The target is 2-dehydro-3-deoxyphosphogluconate aldolase: MVTLDVHEDMQRIADSGVVAVMRGADADTIIDVADALNEGGVTAYEITADNPDAMDLIREVSASFSDSEAIVGAGTVLDAPTANAAIQAGAEFVVGPNFDEGVIETCNRYGTLVAPGIMTPTEATDAYAAGADFVKVFPASSLGPGHLKSMKGPLPQIPMMPTGGVGLDNAADYIEAGAVVVGAGGALMDDEAIANGEFETITETAREFSRIIDDARDN

The starting binder is a nanobody (VHH), numbered sequentially along its chain: EVQLVESGGGLVQPGGSLRLSCAASGFTDSIYLMGWFRQAPGQEREFVALIKVGDERADYSDSARGRFTISRDNAKNTVYLQMNSLKPEDTGVYFCAAMTAYEDDDDDEGFYWGQGTQVTVSS

All structures here, and all judgments of whether a mutation helps, harms or maintains binding, are computed rather than measured.

Trial 1, Lys52Arg/Ala101Ile, is predicted to strengthen binding. In CDR2, arginine keeps the salt bridge that lysine makes with target Glu123. In CDR3, Ala101 has no consistent partner, and the larger isoleucine just reaches target Thr76. Elsewhere, binder Arg57 gains contact with target Phe99 and binder Asp106 with target Gly185 and Gly186, while binder Met99 and Tyr102 leave target Met119 and Pro97, respectively. Neither mutation can be credited alone, and the pair becomes the current lead.

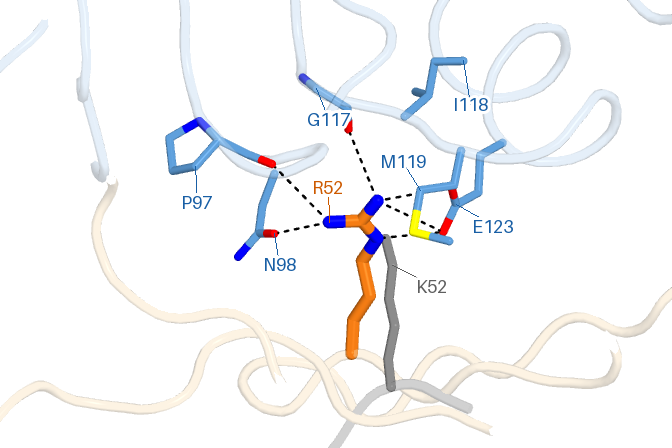
Lys52Arg near target Pro97, Asn98 and Glu123, with the old side chain in gray, the new one in orange and target residues in blue. Each close-up shows one of several predicted models, with close polar atoms joined by dashes; a bond that most other predictions lack is treated as absent in the text.

Trial 2, Asp104Tyr, leaves predicted binding about the same. This CDR3 aspartate only grazes target Arg23, and tyrosine does little more, brushing target Arg23 and Phe138. Binder Asp106 loses its hold on target Gly185 and Gly186. The ring seems to find too little surface to offer an advantage, and the current lead keeps Asp104.

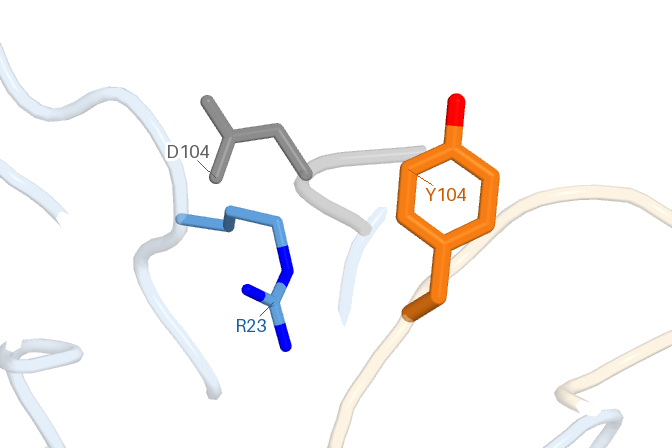
Asp104Tyr beside target Arg23, with the old binder superimposed on the new pose.

In trial 3, Thr28Val gives a better predicted binder. The mutation replaces a hydroxyl with a methyl group in CDR1, but neither residue has lasting contact with the target. The only change at the interface is that binder Asp106 no longer rests against target Gly185, so the contacts do not explain the gain. Val28 is carried forward.

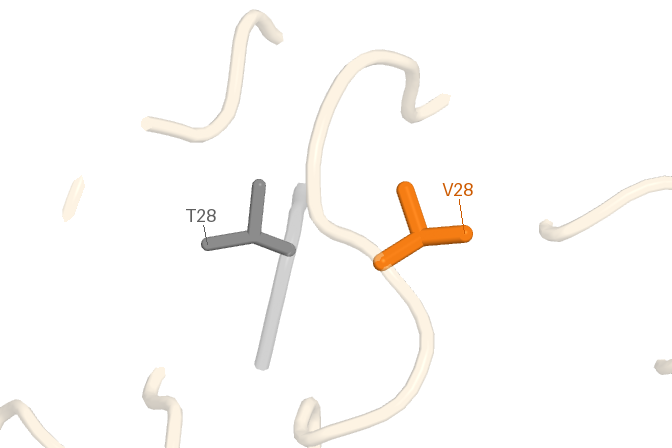
Thr28Val, with the old binder superimposed on the new pose and no target residue near enough to draw.

Trial 4, Leu50Trp/Asp104Ile, is predicted to weaken binding greatly. Leu50 in CDR2 lies against target Met119, and tryptophan keeps that contact while adding a hydrogen bond to target Glu123. Nearby, however, binder Arg52 trades its hydrogen bonds with target Pro97 and Asn98 for one with the backbone of target Phe99. In CDR3, isoleucine gives up the salt bridge that Asp104 makes with target Lys136 in the current lead. Crowding by the indole, loss of the charge pair or both could be responsible, and neither mutation is kept.

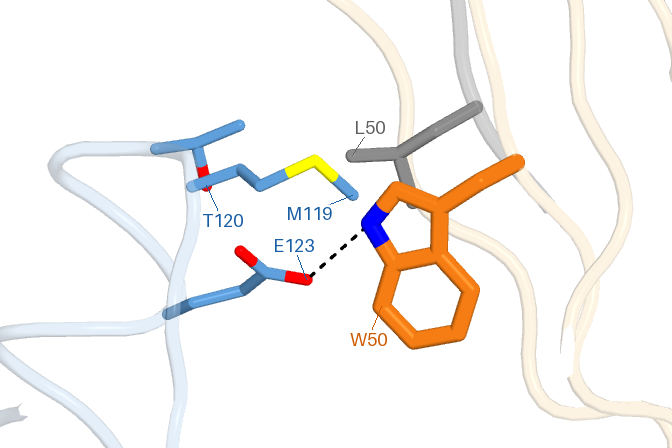
Leu50Trp with target Met119, Thr120 and Glu123.

Trial 5, Tyr32Phe/Asp107Ser, makes no clear difference to predicted binding. In CDR1, phenylalanine covers target Pro97 and Asn98 as tyrosine does, so these contacts appear not to need the hydroxyl. In CDR3, Asp107 hydrogen-bonds to the backbone of target Gly186 and Ala187, whereas serine merely skims target Gly164 and Gly165. A new hydrogen bond from the backbone of binder Asp108 to target Ser141 may offset that loss. The current lead stays as it is.

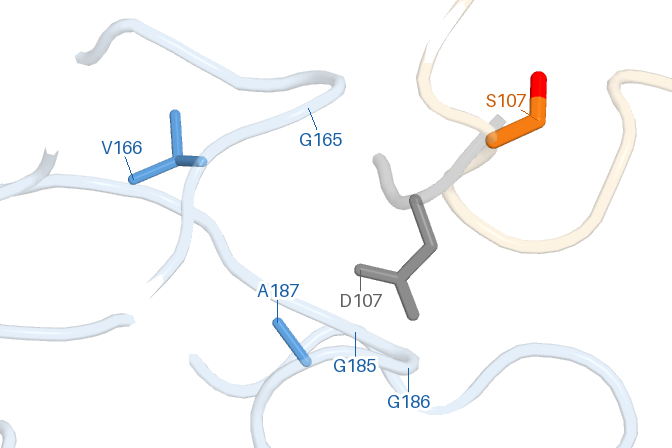
Asp107Ser near target Gly165, Gly185, Gly186 and Ala187.

Trial 6, Tyr32Phe/Met99Ala, yields a better predicted binder. Binder Phe32 again preserves the contacts with target Pro97 and Asn98. In CDR3, Met99 lies against target Phe138 and Pro139, and alanine retains only a light touch on Phe138. A smaller side chain may let the surrounding residues settle more easily, although no added contact shows this. Neither mutation is tested alone, so the gain belongs to the pair, and both enter the current lead.

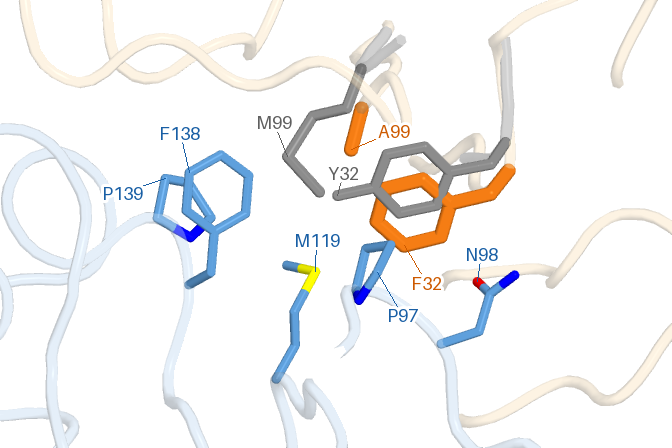
Tyr32Phe/Met99Ala with target Pro97, Asn98, Phe138 and Pro139.

With Arg52Tyr/Phe111Ala, trial 7 produces a far poorer predicted binder. In the current lead, Arg52 hydrogen-bonds to the backbone of target Pro97 and pairs with target Glu123, while Phe111 in CDR3 covers target Met119 and Pro139. The variant cannot be placed reliably on the target, so its contacts are unknown. Tyrosine lacks the positive charge and alanine most of the hydrophobic surface, which plausibly removes two anchors at once. Both mutations are dropped.

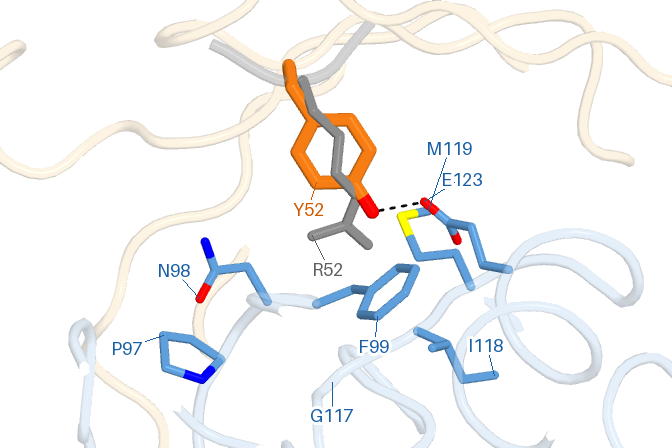
Arg52Tyr with target Pro97, Asn98, Phe99 and Glu123.

In trial 8, Leu50Lys/Asp105Thr is predicted to weaken binding sharply. Lysine keeps the leucine's contacts with target Met119 and Glu123 and forms a salt bridge with the latter. Binder Arg52, however, loses both its own bridge to that glutamate and its bond to target Pro97, and binder Asp59 ends up near the like charge of target Glu123. In CDR3, Asp105 has no regular partner, and threonine only brushes target Gly185 to Ala187. The lysine may compete with Arg52, though its effect cannot be separated from the threonine's. The current lead is unchanged.

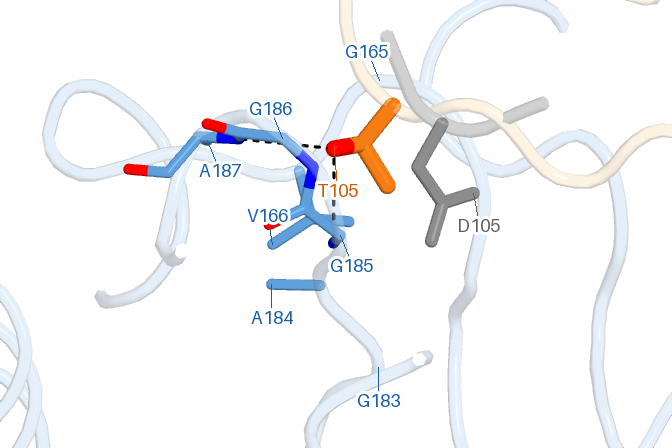
Asp105Thr near target Gly165 and the stretch from Gly183 to Ala187.

The variant in trial 9, Arg57Thr/Asp104Gln, is a much poorer predicted binder. Arg57 in CDR2 rests against target Phe99, an aromatic partner that suits arginine's flat, charged end, and binder Asp104 lies against target Arg23. Neither replacement maintains a contact with the target, and binder Arg52 also loses its bond to the target Pro97 backbone. New contacts with target Thr120 and Ser142 apparently do not compensate, and the pair is set aside.

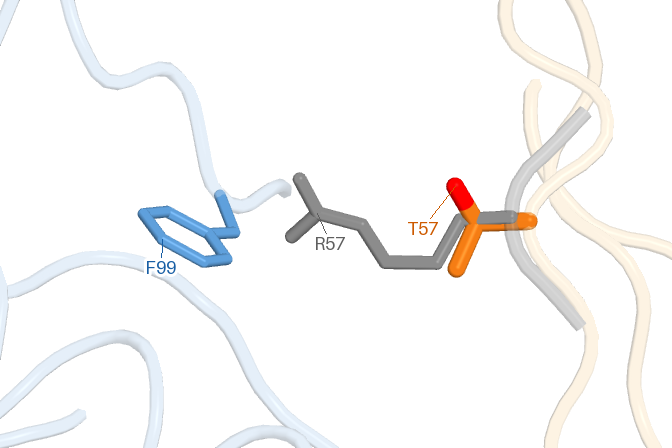
Arg57Thr beside target Phe99.

Trial 10 introduces Glu109Asp/Phe111Leu in CDR3 and is predicted to strengthen binding. Glu109 touches target Phe138 and hydrogen-bonds to target Ser141, while the shorter aspartate bonds to target Ser142 instead. Leucine keeps the phenylalanine's contact with target Pro139 but not with Met119. The binder's framework also engages further, with Phe37 reaching target Ser142 and Phe47 reaching target Leu143, and binder Asp106 is no longer close to the like charge of target Asp191. Together, the two smaller side chains may allow a closer fit against the target helix at Ser142 and Leu143. This variant becomes the current lead.

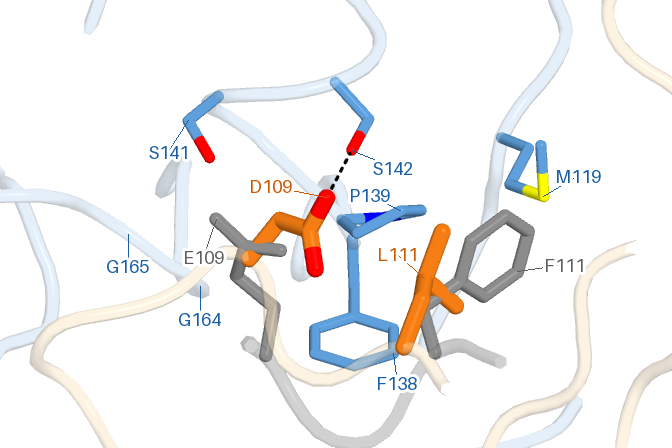
Glu109Asp/Phe111Leu with target Met119, Phe138, Pro139, Ser141 and Ser142.

Trial 11, Asp104Asn/Asp109Ser, gives a far poorer predicted binder. Binder position 104 has no persistent contact before or after the mutation. At 109, the aspartate's hydrogen bond to target Ser142 gives way to glancing contacts with target Pro139, Ser141, Ser142 and Gly164. Binder Phe47 also leaves target Met119, and binder Arg52 loses its bond to target Asn98. The lost bonds or the removal of negative charge from CDR3 could account for the result, and both aspartates stay.

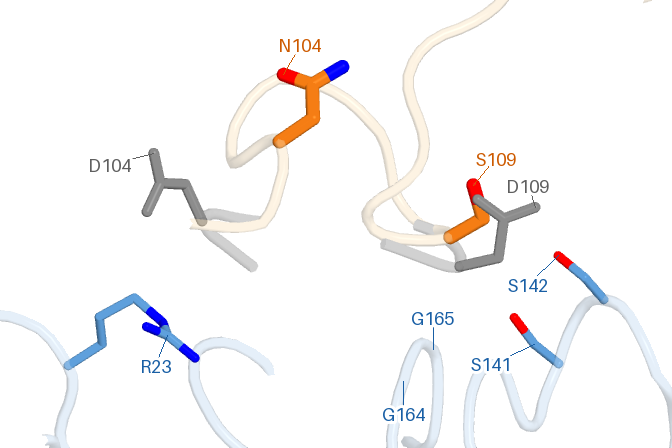
Asp104Asn/Asp109Ser with target Arg23, Ser141, Ser142 and Gly164.

Asp106Ser, in trial 12, is predicted to weaken binding. This CDR3 aspartate sits against target Gly185 and Gly186 and hydrogen-bonds to their backbone. Serine loses those bonds and only just reaches target Gly165, and among other shifts binder Leu33 comes away from target Met119. Glycine-rich loops often present backbone NH groups that hold an anion well, which probably favors the carboxylate over a short, neutral side chain. The current lead retains Asp106.

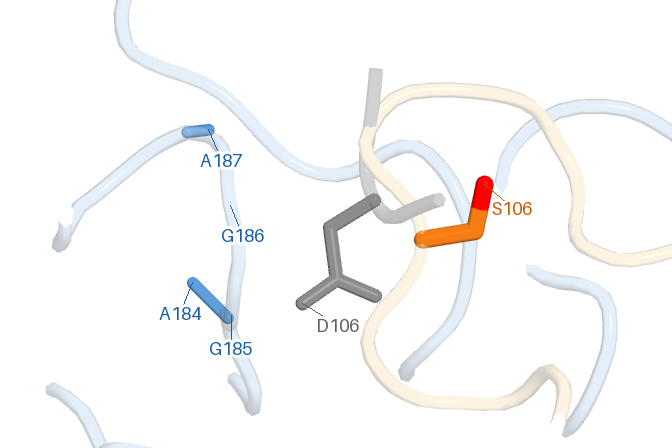
Asp106Ser beside target Ala184, Gly185, Gly186 and Ala187.

Trial 13 makes Leu50Trp on its own, and the result is a much poorer predicted binder. Leucine touches target Met119 and Glu123, whereas tryptophan here touches target Met119 and Pro139. Binder Arg57 gains a salt bridge with target Asp126, so the contacts alone do not explain so large a drop. The indole may simply be too bulky for the site, which would also fit trial 4. Leu50 stays.

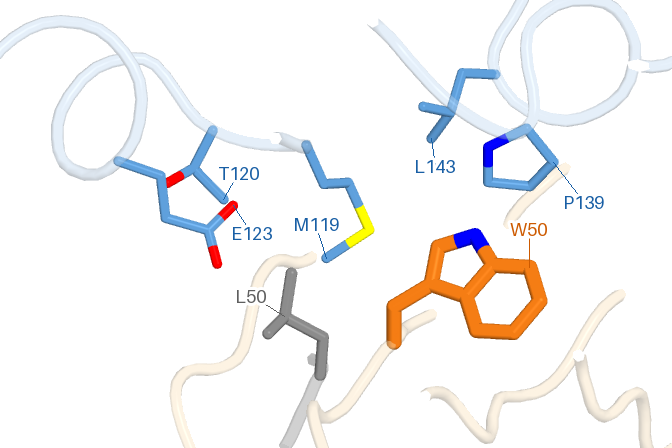
Leu50Trp with target Met119, Glu123, Pro139 and Leu143.

In trial 14, Phe32Val/Arg52His is predicted to weaken binding severely. In the current lead, Phe32 lies against target Pro97 and Phe138, while valine makes only faint contact with target Pro97 and Asn98. Histidine, shorter than arginine and mostly neutral, hydrogen-bonds to target Glu123 but loses the salt bridge and the bonds to target Pro97 and Asn98. The framework contacts gained in trial 10 disappear as well. New CDR3 contacts around target Arg23 seem insufficient to make up for this, and neither mutation is adopted.

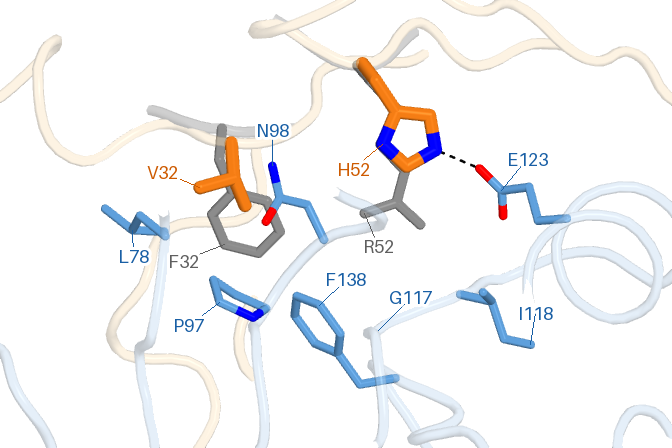
Phe32Val/Arg52His with target Pro97, Asn98, Glu123 and Phe138.

The best design overall is the lead from trial 10, a far better predicted binder than the starting nanobody. It carries Thr28Val/Tyr32Phe/Lys52Arg/Met99Ala/Ala101Ile/Glu109Asp/Phe111Leu.

Its sequence is: EVQLVESGGGLVQPGGSLRLSCAASGFVDSIFLMGWFRQAPGQEREFVALIRVGDERADYSDSARGRFTISRDNAKNTVYLQMNSLKPEDTGVYFCAAATIYEDDDDDDGLYWGQGTQVTVSS

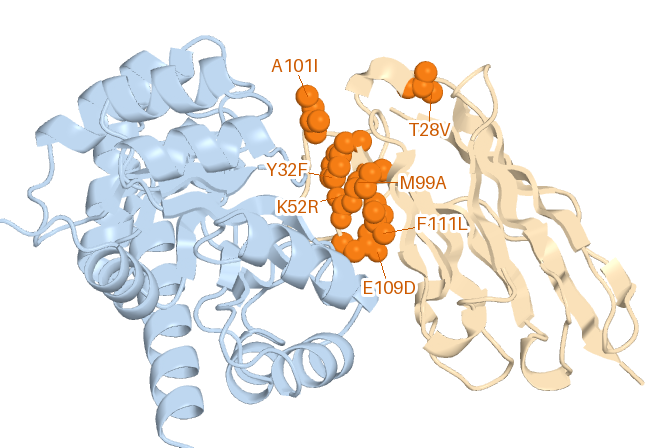
The whole final complex, with the target in pale blue, the binder in pale orange and side chains that differ from the start as orange spheres.

Against this target, the predictions favor well-fitted hydrophobic side chains over the surface formed by target Pro97, Met119, Phe138, Pro139 and Leu143. The binder covers it with aromatic rings at 32, 37 and 47, leucines at 33, 50 and 111, and alanine at 99. Extra bulk is not reliably useful here: smaller residues at 99 and 111 belong to favorable pairs, and tryptophan at 50 is strongly disfavored even alone.

Around that surface, the predictions favor arginines in CDR2 and acidic residues in CDR3. Binder Arg52 links target Glu123, Asn98 and the Pro97 backbone, while binder Arg57 meets target Phe99. Binder Asp106 holds the backbone of target Gly185 and Gly186, and binder Asp109 bonds to target Ser142. Binder Glu103 pairs with target Arg23 and Lys136, and binder Asp59 bonds to target Thr120, although no trial tests either position.

The clearest changes to avoid are Leu50Trp and Asp106Ser. Evidence from paired mutations also argues against lysine at 50, replacing Arg52 or Arg57, shrinking 32 to valine or 111 to alanine, and removing the charges at 104 and 109 together.